The target is the archaeal 50S ribosomal protein L24: MRRRKDGRGLPISPPSSSEEGWILKFGSPLSEDLRAKFKRRSVRPTVGDSVRIVRGEFRNIEGKVTKVLPKKGKVNVEGVTREKIKGGTAPAPIDASKVVVTAFNLEDKLRKRKLEGQ

The starting antibody Fv, numbered sequentially along each chain: VH: EVQLVQSGAEVKKPGESLKISCKGSGYTFEKYIIGWVRQMPGKGLEWMGDIEPSDGDTTYSEKFKVQVTISADKSISTAYLQWSSLKASDTAMYYCARGDDGSYENPNYPLEYWGQGTLVTVSS VL: DIVMTQTPLSLSVTPGQPASISCRSSQSVQNSDGNTYLHWYLQKPGQSPQLLIYKVSKRASGVPDRFSGSGSGTDFTLKISRVEAEDVGVYYCSQTFRAPDTFGQGTKVEIK

In silico complex, binder last:
Amino acid sequence: MRRRKDGRGLPISPPSSSEEGWILKFGSPLSEDLRAKFKRRSVRPTVGDSVRIVRGEFRNIEGKVTKVLPKKGKVNVEGVTREKIKGGTAPAPIDASKVVVTAFNLEDKLRKRKLEGQ
Amino acid sequence: EVQLVQSGAEVKKPGESLKISCKGSGYTFEKYIIGWVRQMPGKGLEWMGDIEPSDGDTTYSEKFKVQVTISADKSISTAYLQWSSLKASDTAMYYCARGDDGSYENPNYPLEYWGQGTLVTVSS
Amino acid sequence: DIVMTQTPLSLSVTPGQPASISCRSSQSVQNSDGNTYLHWYLQKPGQSPQLLIYKVSKRASGVPDRFSGSGSGTDFTLKISRVEAEDVGVYYCSQTFRAPDTFGQGTKVEIK
């Protein structure tokens, strides 16, 4: 895990000791293009981010993040499911560190401002 | 230099347990996937599964999922392949090999550095 | 599972002559990033497998340029421009696009 330097010391998310703890552990690496454009190596994934899974049985599957599970450090990815014993399917959560973000969802203005360096 | 050194040949009886090892050196062990490949006598190569030693995350071929356990101890740079109850059909050569490094610039890099193999013979 | 099918399964070659091995995958092994996760190995007699070619056409470190790979879609080829005695062994194609990783059946190359 790479440390993020923030010369301003501003919080990344609302102040809270337990929330800040899991936020620091909940990150996904960025694609090479995003690292160059946004000058970051990782990001906290959000719903709507485009990702590529790089480990495990679902490797090379691409899709959008449909849910974040911050306490578990995982995300659900569009189309990534397992068959249930009784039939049907359920989401197969993927460790956030095992997905690479290839495009950001920038609908949240606060996130957009932070990622763009304003 | 990158090396994978496997434990020695084993002769076992059906029903016995076995744990074979694969020790890596010459690189940062925990950064790279370690895969296990079976080769039955006179047959081709079969991928059994792999492990990311940094967090123990494993992926199994469905064929082997209930037959073996893959594990690693990163503190001693060693990966393991384990059976709880061997069968005669487990007689084979077993290779460990190092795969991709999680850098994501070269994803799904194939198994490149291979151990010397461990011959397991299971007979009554 | 992605099935990898090699032809021929056995090949006997006069030294100095070319050899060609085909590999067909049961489905595409190309990702949307443009990479194709098709690889070739050589297992010499009594030895561990060694990587020859990765991502269709890229030679692994130390592999002579008489080895070349090509192909697209589901059809891939390994060529040896002039077979030497040290090239004998079994050649395997493999894919790492989707788990489980799979290998072709192997092609045994011998010298006449």
């Amino acid at each position: 895990m790479r440390r993020r330097k923030d010369g301003r010391g501003l919080p990344i998310s609302p102040p809270s000791s337990s929330e800040e703890g899991w936020i620091l552990k909940f990150g996904s690496p960025l694609s090479e293009d995003l690292r160059a454009k946004f000058k970051r190596r990782s990001v906290r994934p959000t719903v709507g981010d485009s990702v590529r899974i790089v480990r495990g049985e679902f490797r090379n599957i691409e899709g959008k993040v449909t849910k974040v599970l911050p306490k578990k450090g995982k995300v659900n990815v569009e189309g990534v499911t397992r068959e249930k014993i009784k039939g049907g399917t359920a989401p197969a959560p993927i460790d956030a560190s095992k997905v690479v973000v290839t495009a950001f969802n920038l609908e949240d203005k606060l996130r957009k401002r932070k990622l763009e360096g304003q | 230099e990158v090396q994978l050194v496997q434990s020695g040949a084993e002769v076992k009886k059906p029903g016995e347990s076995l744990k074979i090892s694969c020790k890596g050196s010459g690189y940062t062990f925990e950064k790279y996937i370690i895969g296990w490949v079976r080769q039955m006598p006179g047959k081709g190569l079969e991928w059994m599964g792999d492990i990311e030693p940094s967090d123990g995350d494993t992926t199994y071929s469905e064929k082997f999922k209930v037959q073996v356990t893959i594990s690693a101890d990163k503190s001693i740079s060693t990966a393991y392949l384990q059976w709880s109850s061997l069968k005669a059909s487990d007689t084979a050569m077993y290779y460990c090999a190092r795969g991709d490094d999680g850098s994501y610039e070269n994803p799904n890099y194939p198994l490149e550095y291979w151990g010397q193999g461990t011959l397991v013979t299971v007979s009554s | 599972d992605i099935v990898m099918t090699q032809t021929p399964l056995s090949l006997s070659v006069t030294p100095g002559q070319p050899a060609s091995i085909s590999c067909r995958s049961s489905q595409s092994v190309q990702n949307s990033d443009g990479n194709t996760y098709l690889h070739w190995y050589l297992q010499k007699p009594g030895q561990s497998p060694q990587l020859l070619i990765y991502k269709v056409s890229k030679r692994a470190s130390g592999v002579p340029d008489r080895f070349s790979g090509s192909g697209s879609g589901t059809d891939f080829t390994l060529k040896i421009s002039r077979v030497e005695a040290e090239d004998v062994g079994v050649y395997y194609c493999s894919q790492t696009f989707r788990a489980p990783d799979t290998f072709g059946q192997g092609t045994k190359v011998e010298i006449k």

Every structure and binding outcome here is a prediction drawn from a modeled interface, and none is measured.

Q: What do heavy D55E and heavy D101W do to the starting design, our first baseline?

A: They are predicted to be very harmful, so the baseline stays. Originally, heavy D55 forms a salt bridge with target K98, and heavy D101 grazes target R55. The new design cannot be placed reliably on the target, so its contacts offer no explanation, and neither change can be blamed alone.

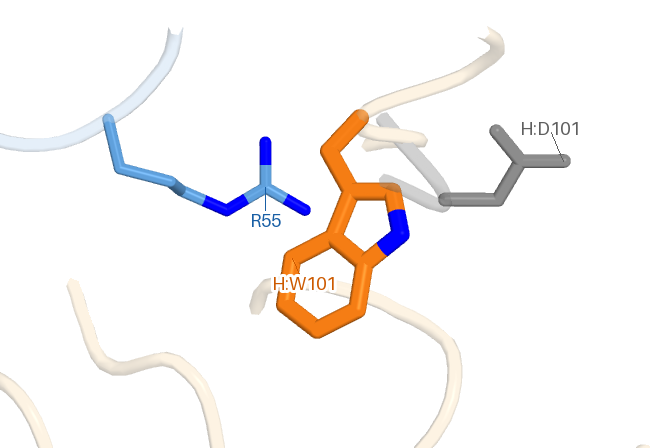
Heavy D101W near target R55, overlaid on the baseline pose, with the old side chain gray, the new one orange and target residues blue. Dashes in these pictures mark polar contacts in a single prediction; only those that persist from model to model count as bonds in the text.

Q: How about light S32D with light Y37F?

A: Computed binding goes down sharply, and both changes are dropped. Light S32 hydrogen bonds to target E62, whereas aspartate puts a negative charge against that glutamate, probably causing repulsion. At light 37, phenylalanine still rests against target N60 but lacks the hydroxyl that bonds to target R52. Light N31 also loses its hydrogen bond to target N60.

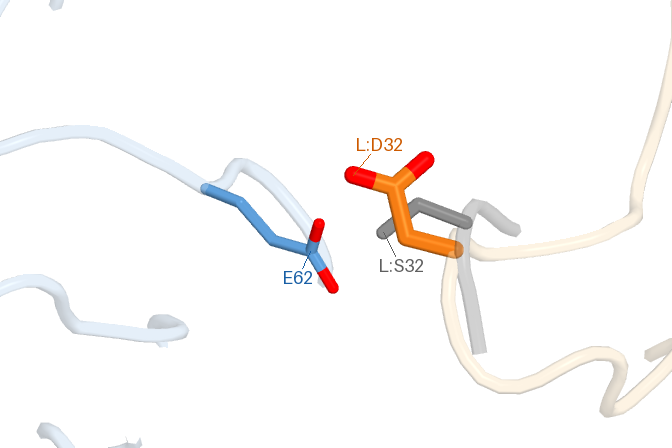
Light S32D beside target E62.

Q: What happens with heavy D101N, light Y37L and light D101K?

A: The trio is predicted to destabilize the complex severely and is discarded. In the baseline, heavy D101 skims target R55, light Y37 contacts target R52 and N60, and light D101 pairs with target R59. No dependable new structure emerges, though turning an arginine's acidic partner into a lysine is a plausible source of trouble.

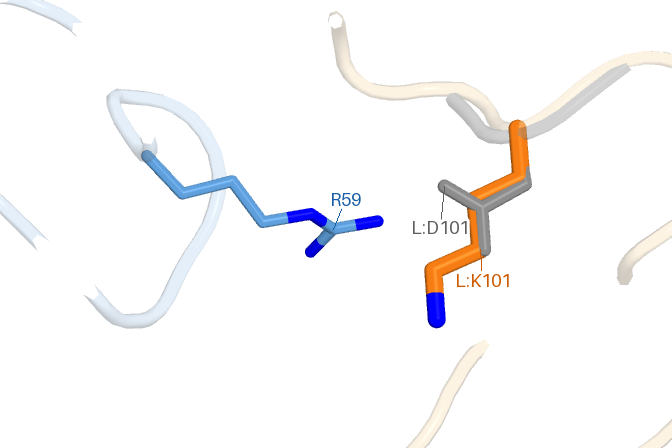
Light D101K near target R59, overlaid on the baseline pose.

Q: How does heavy E105V fare alongside light D33E?

A: The pair is predicted to boost binding, and this design becomes the baseline. Heavy 105 gives up its salt bridge with target R35, the valine only brushing target E32 and R35. Light 33 keeps its bridge to target R52 with a longer side chain.

Elsewhere, heavy D50 switches from target R59 to R55, and heavy D57 gains a backbone hydrogen bond to that same R55, which loses its packing with heavy E52 and its bridge to heavy D100. These trades don't clearly explain the gain, but the bridge to target R35 appears dispensable.

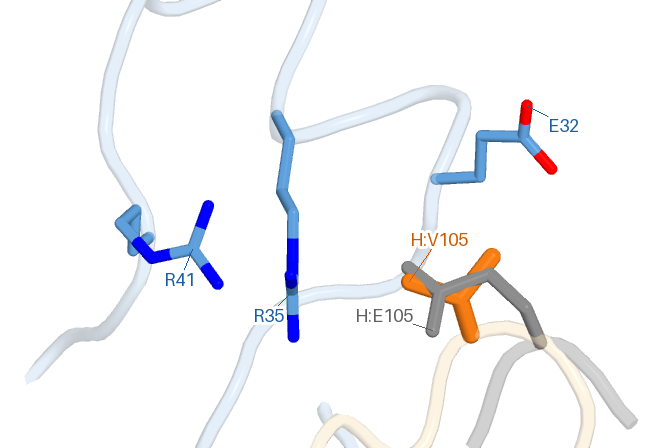
Heavy E105V with target E32, R35 and R41.

Q: What about heavy P107G plus heavy N108E?

A: They are predicted to be harmless but bring no gain, so the baseline holds. Heavy P107 loses its packing against target V54, and heavy N108 its hydrogen bond to target N60. Neither replacement makes a lasting contact, suggesting that these two interactions are not essential here.

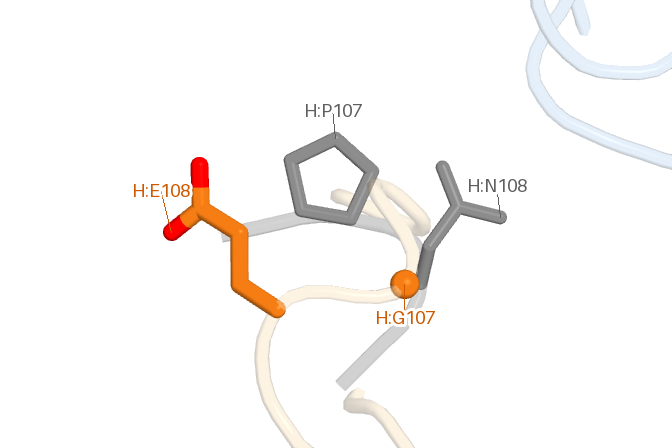
Heavy P107G and N108E, with the baseline binder overlaid on the new pose.

Q: What comes of heavy T58R and light R98Y?

A: Computed binding stays about level, and neither is kept. Heavy 58 goes from a glancing contact with target R55 to no stable contact. Tyrosine at light 98 still lies against target N60 but loses the arginine's hydrogen bonds to the backbone of target R59 and N60. A new backbone hydrogen bond between light T96 and target R59 may partly compensate.

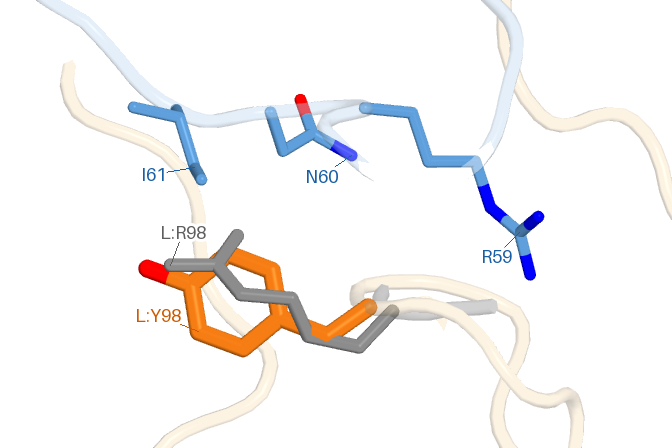
Light R98Y with target R59, N60 and I61.

Q: How does a design with heavy I51L, heavy D57E and light R98Q do?

A: It is predicted to diminish binding and is set aside. Heavy 51 loses a faint contact with target R55. Heavy 57 trades a salt bridge and backbone hydrogen bond with that arginine for a bridge to target K98, while approaching the like-charged target D95. Glutamine at light 98 loses the hydrogen bonds to the target backbone and merely grazes target R59. Any of these could contribute.

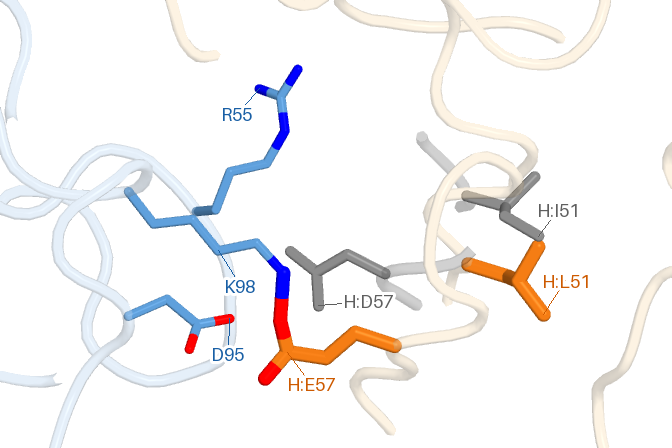
Heavy D57E and I51L with target R55, D95 and K98.

Q: What do heavy S103T, light T96A and light A99S bring?

A: They are predicted to be roughly neutral, leaving the baseline in place. Heavy 103 loses a backbone hydrogen bond to target R35, and light 96 remains in slight contact with target R59 and N60. Serine at light 99 sits more closely against target E57 than alanine does. The small loss and gain may cancel.

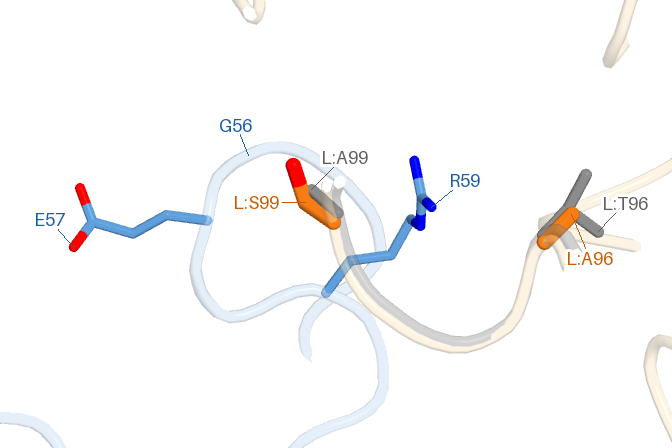
Light A99S and T96A with target G56, E57 and R59.

Q: What happens with heavy Y104P, heavy L111M and light A99V?

A: Computed binding goes up, and all three enter the baseline. Heavy Y104 lies against target V54 and V100 and hydrogen bonds to target K98, while the proline meets target P29 instead. Heavy 111 has no lasting target contact either way. At light 99, valine packs against target E57 and R59, which alanine hardly reaches.

Heavy V105 also gains packing with target S31 and a backbone hydrogen bond to target R52, and heavy D50 returns from target R55 to R59. Proline may reshape its loop while valine fills a gap, but their effects cannot be separated.

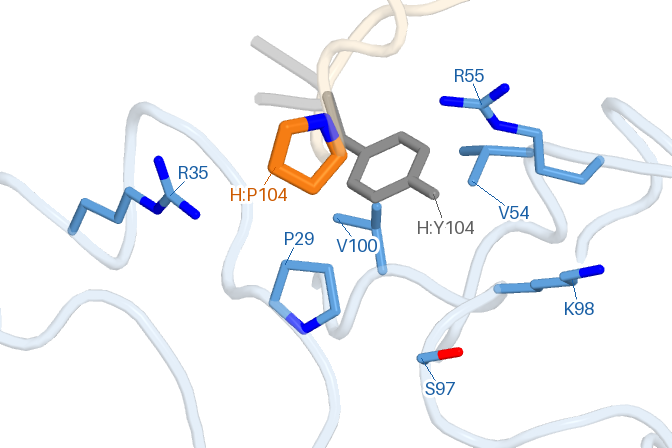
Heavy Y104P with nearby target residues, including P29, V54, K98 and V100.

Q: How about light S32K with light V99D?

A: The pair is predicted to diminish binding greatly and is dropped. In the baseline, light S32 hydrogen bonds to target E62, and light V99 rests on target E57 and R59. No trustworthy placement is found for this design, so repulsion between the aspartate and target E57, or crowding by the lysine, remains a guess.

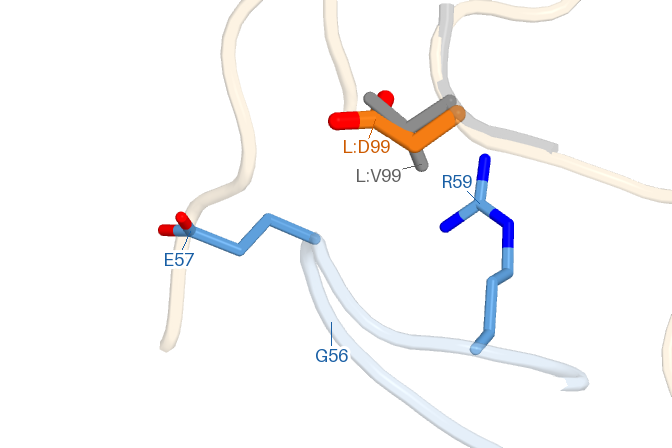
Light V99D near target G56, E57 and R59, overlaid on the baseline pose.

Q: What comes of heavy D57E, heavy G102S and heavy N108S?

A: Together they are predicted to stabilize the complex, giving a new baseline. Heavy 57 bridges to target K98 with either acid. Heavy 102 exchanges a backbone hydrogen bond to target R55 for a passing touch, and heavy 108 has no stable contact before or after.

The likeliest benefit lies at unchanged heavy D101, which gains a salt bridge, a backbone hydrogen bond and packing with target R55. Heavy D57E also appears in an earlier design predicted to be harmful, so its companions or surroundings seem to matter.

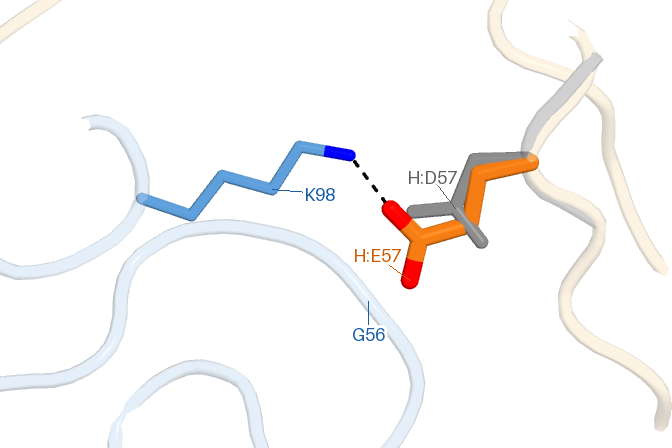
Heavy D57E with target G56 and K98, the baseline binder overlaid on the new pose.

Q: What do heavy E57Q, light V99E and light D101Y do?

A: They are predicted to be very harmful, and none is kept. Heavy 57 swaps its salt bridge with target K98 for a hydrogen bond to target D95. Light 99 shifts its packing from target E57 and R59 to G56. Tyrosine at light 101 touches target R59 but cannot pair with its charge, and heavy D50 moves to target R55. Stripping target R59 of both acidic partners is probably costly.

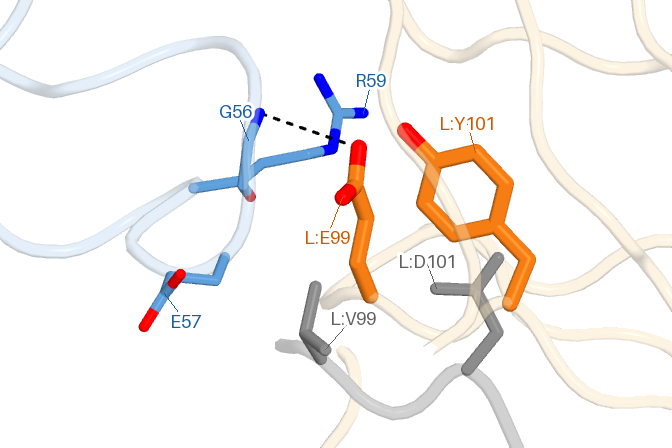
Light V99E and D101Y with target G56, E57 and R59.

Q: How do heavy E57K, heavy P107Q and light F97S fare?

A: Computed binding falls steeply, so the baseline stands. Lysine at heavy 57 bridges to target D95 instead of K98. Heavy 107 leaves target V54 to hydrogen bond with target R55, possibly displacing heavy D101, which loses its packing and backbone hydrogen bond there. Serine at light 97 retains the backbone hydrogen bond to target N60 but lacks the ring's packing. The new polar contacts apparently do not cover the losses.

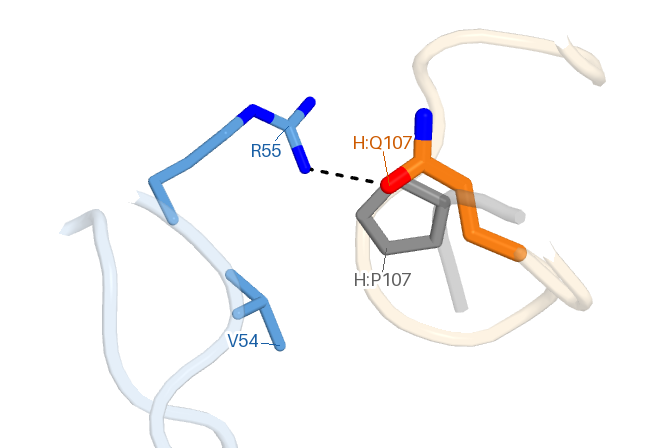
Heavy P107Q with target V54 and R55.

Q: What about heavy D55W, light E33Y and light Y37E?

A: This design is predicted to destabilize the complex greatly and is discarded. Heavy 55 and light 33 lose their salt bridges to target K98 and R52, their new rings leaning on target R55 and T102, respectively. Light 37 loses its hydrogen bond and most of its contact with target N60. Aromatic bulk seems a poor substitute for charge pairing here.

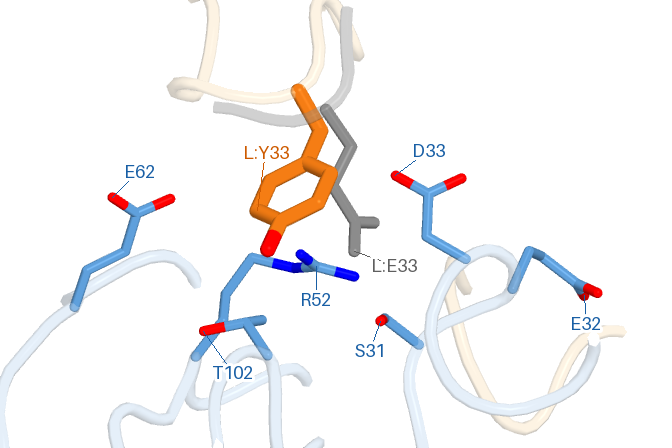
Light E33Y with nearby target residues, including R52, E62 and T102.

The best design overall carries heavy D57E, G102S, Y104P, E105V, N108S and L111M, plus light D33E and A99V. It is predicted to bind far better than the start, with a confidently modeled interface.

Its sequence: VH: EVQLVQSGAEVKKPGESLKISCKGSGYTFEKYIIGWVRQMPGKGLEWMGDIEPSDGETTYSEKFKVQVTISADKSISTAYLQWSSLKASDTAMYYCARGDDSSPVNPSYPMEYWGQGTLVTVSS VL: DIVMTQTPLSLSVTPGQPASISCRSSQSVQNSEGNTYLHWYLQKPGQSPQLLIYKVSKRASGVPDRFSGSGSGTDFTLKISRVEAEDVGVYYCSQTFRVPDTFGQGTKVEIK

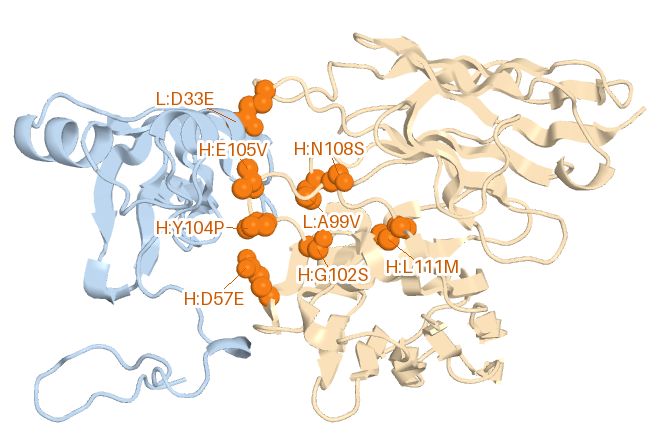
The whole final complex, with the target pale blue, the binder pale orange and side chains that differ from the start as orange spheres.

What does this target want from a binder? The predictions chiefly favor acids facing its basic residues: heavy D50 and light D101 for target R59, heavy D101 for target R55, heavy E52, D55 and E57 for target K98, and light E33 for target R52.

Around those charges, they favor a small hydrogen bond donor at light 32 for target E62, and the aromatic light Y37 and F97 against target N60. Compact nonpolar residues appear to suit light 99, beside target E57 and R59, and heavy 104 and 105, near target P29 to E32. Heavy 107 and 108 tolerate some variation, and light 98 accepts tyrosine.

The predictions argue against removing or reversing the central negative charges, putting acids at light 32 or 99 near the target's glutamates, and replacing light Y37 or F97. Since every design combines several changes, each of these preferences is an inference about a position in its context.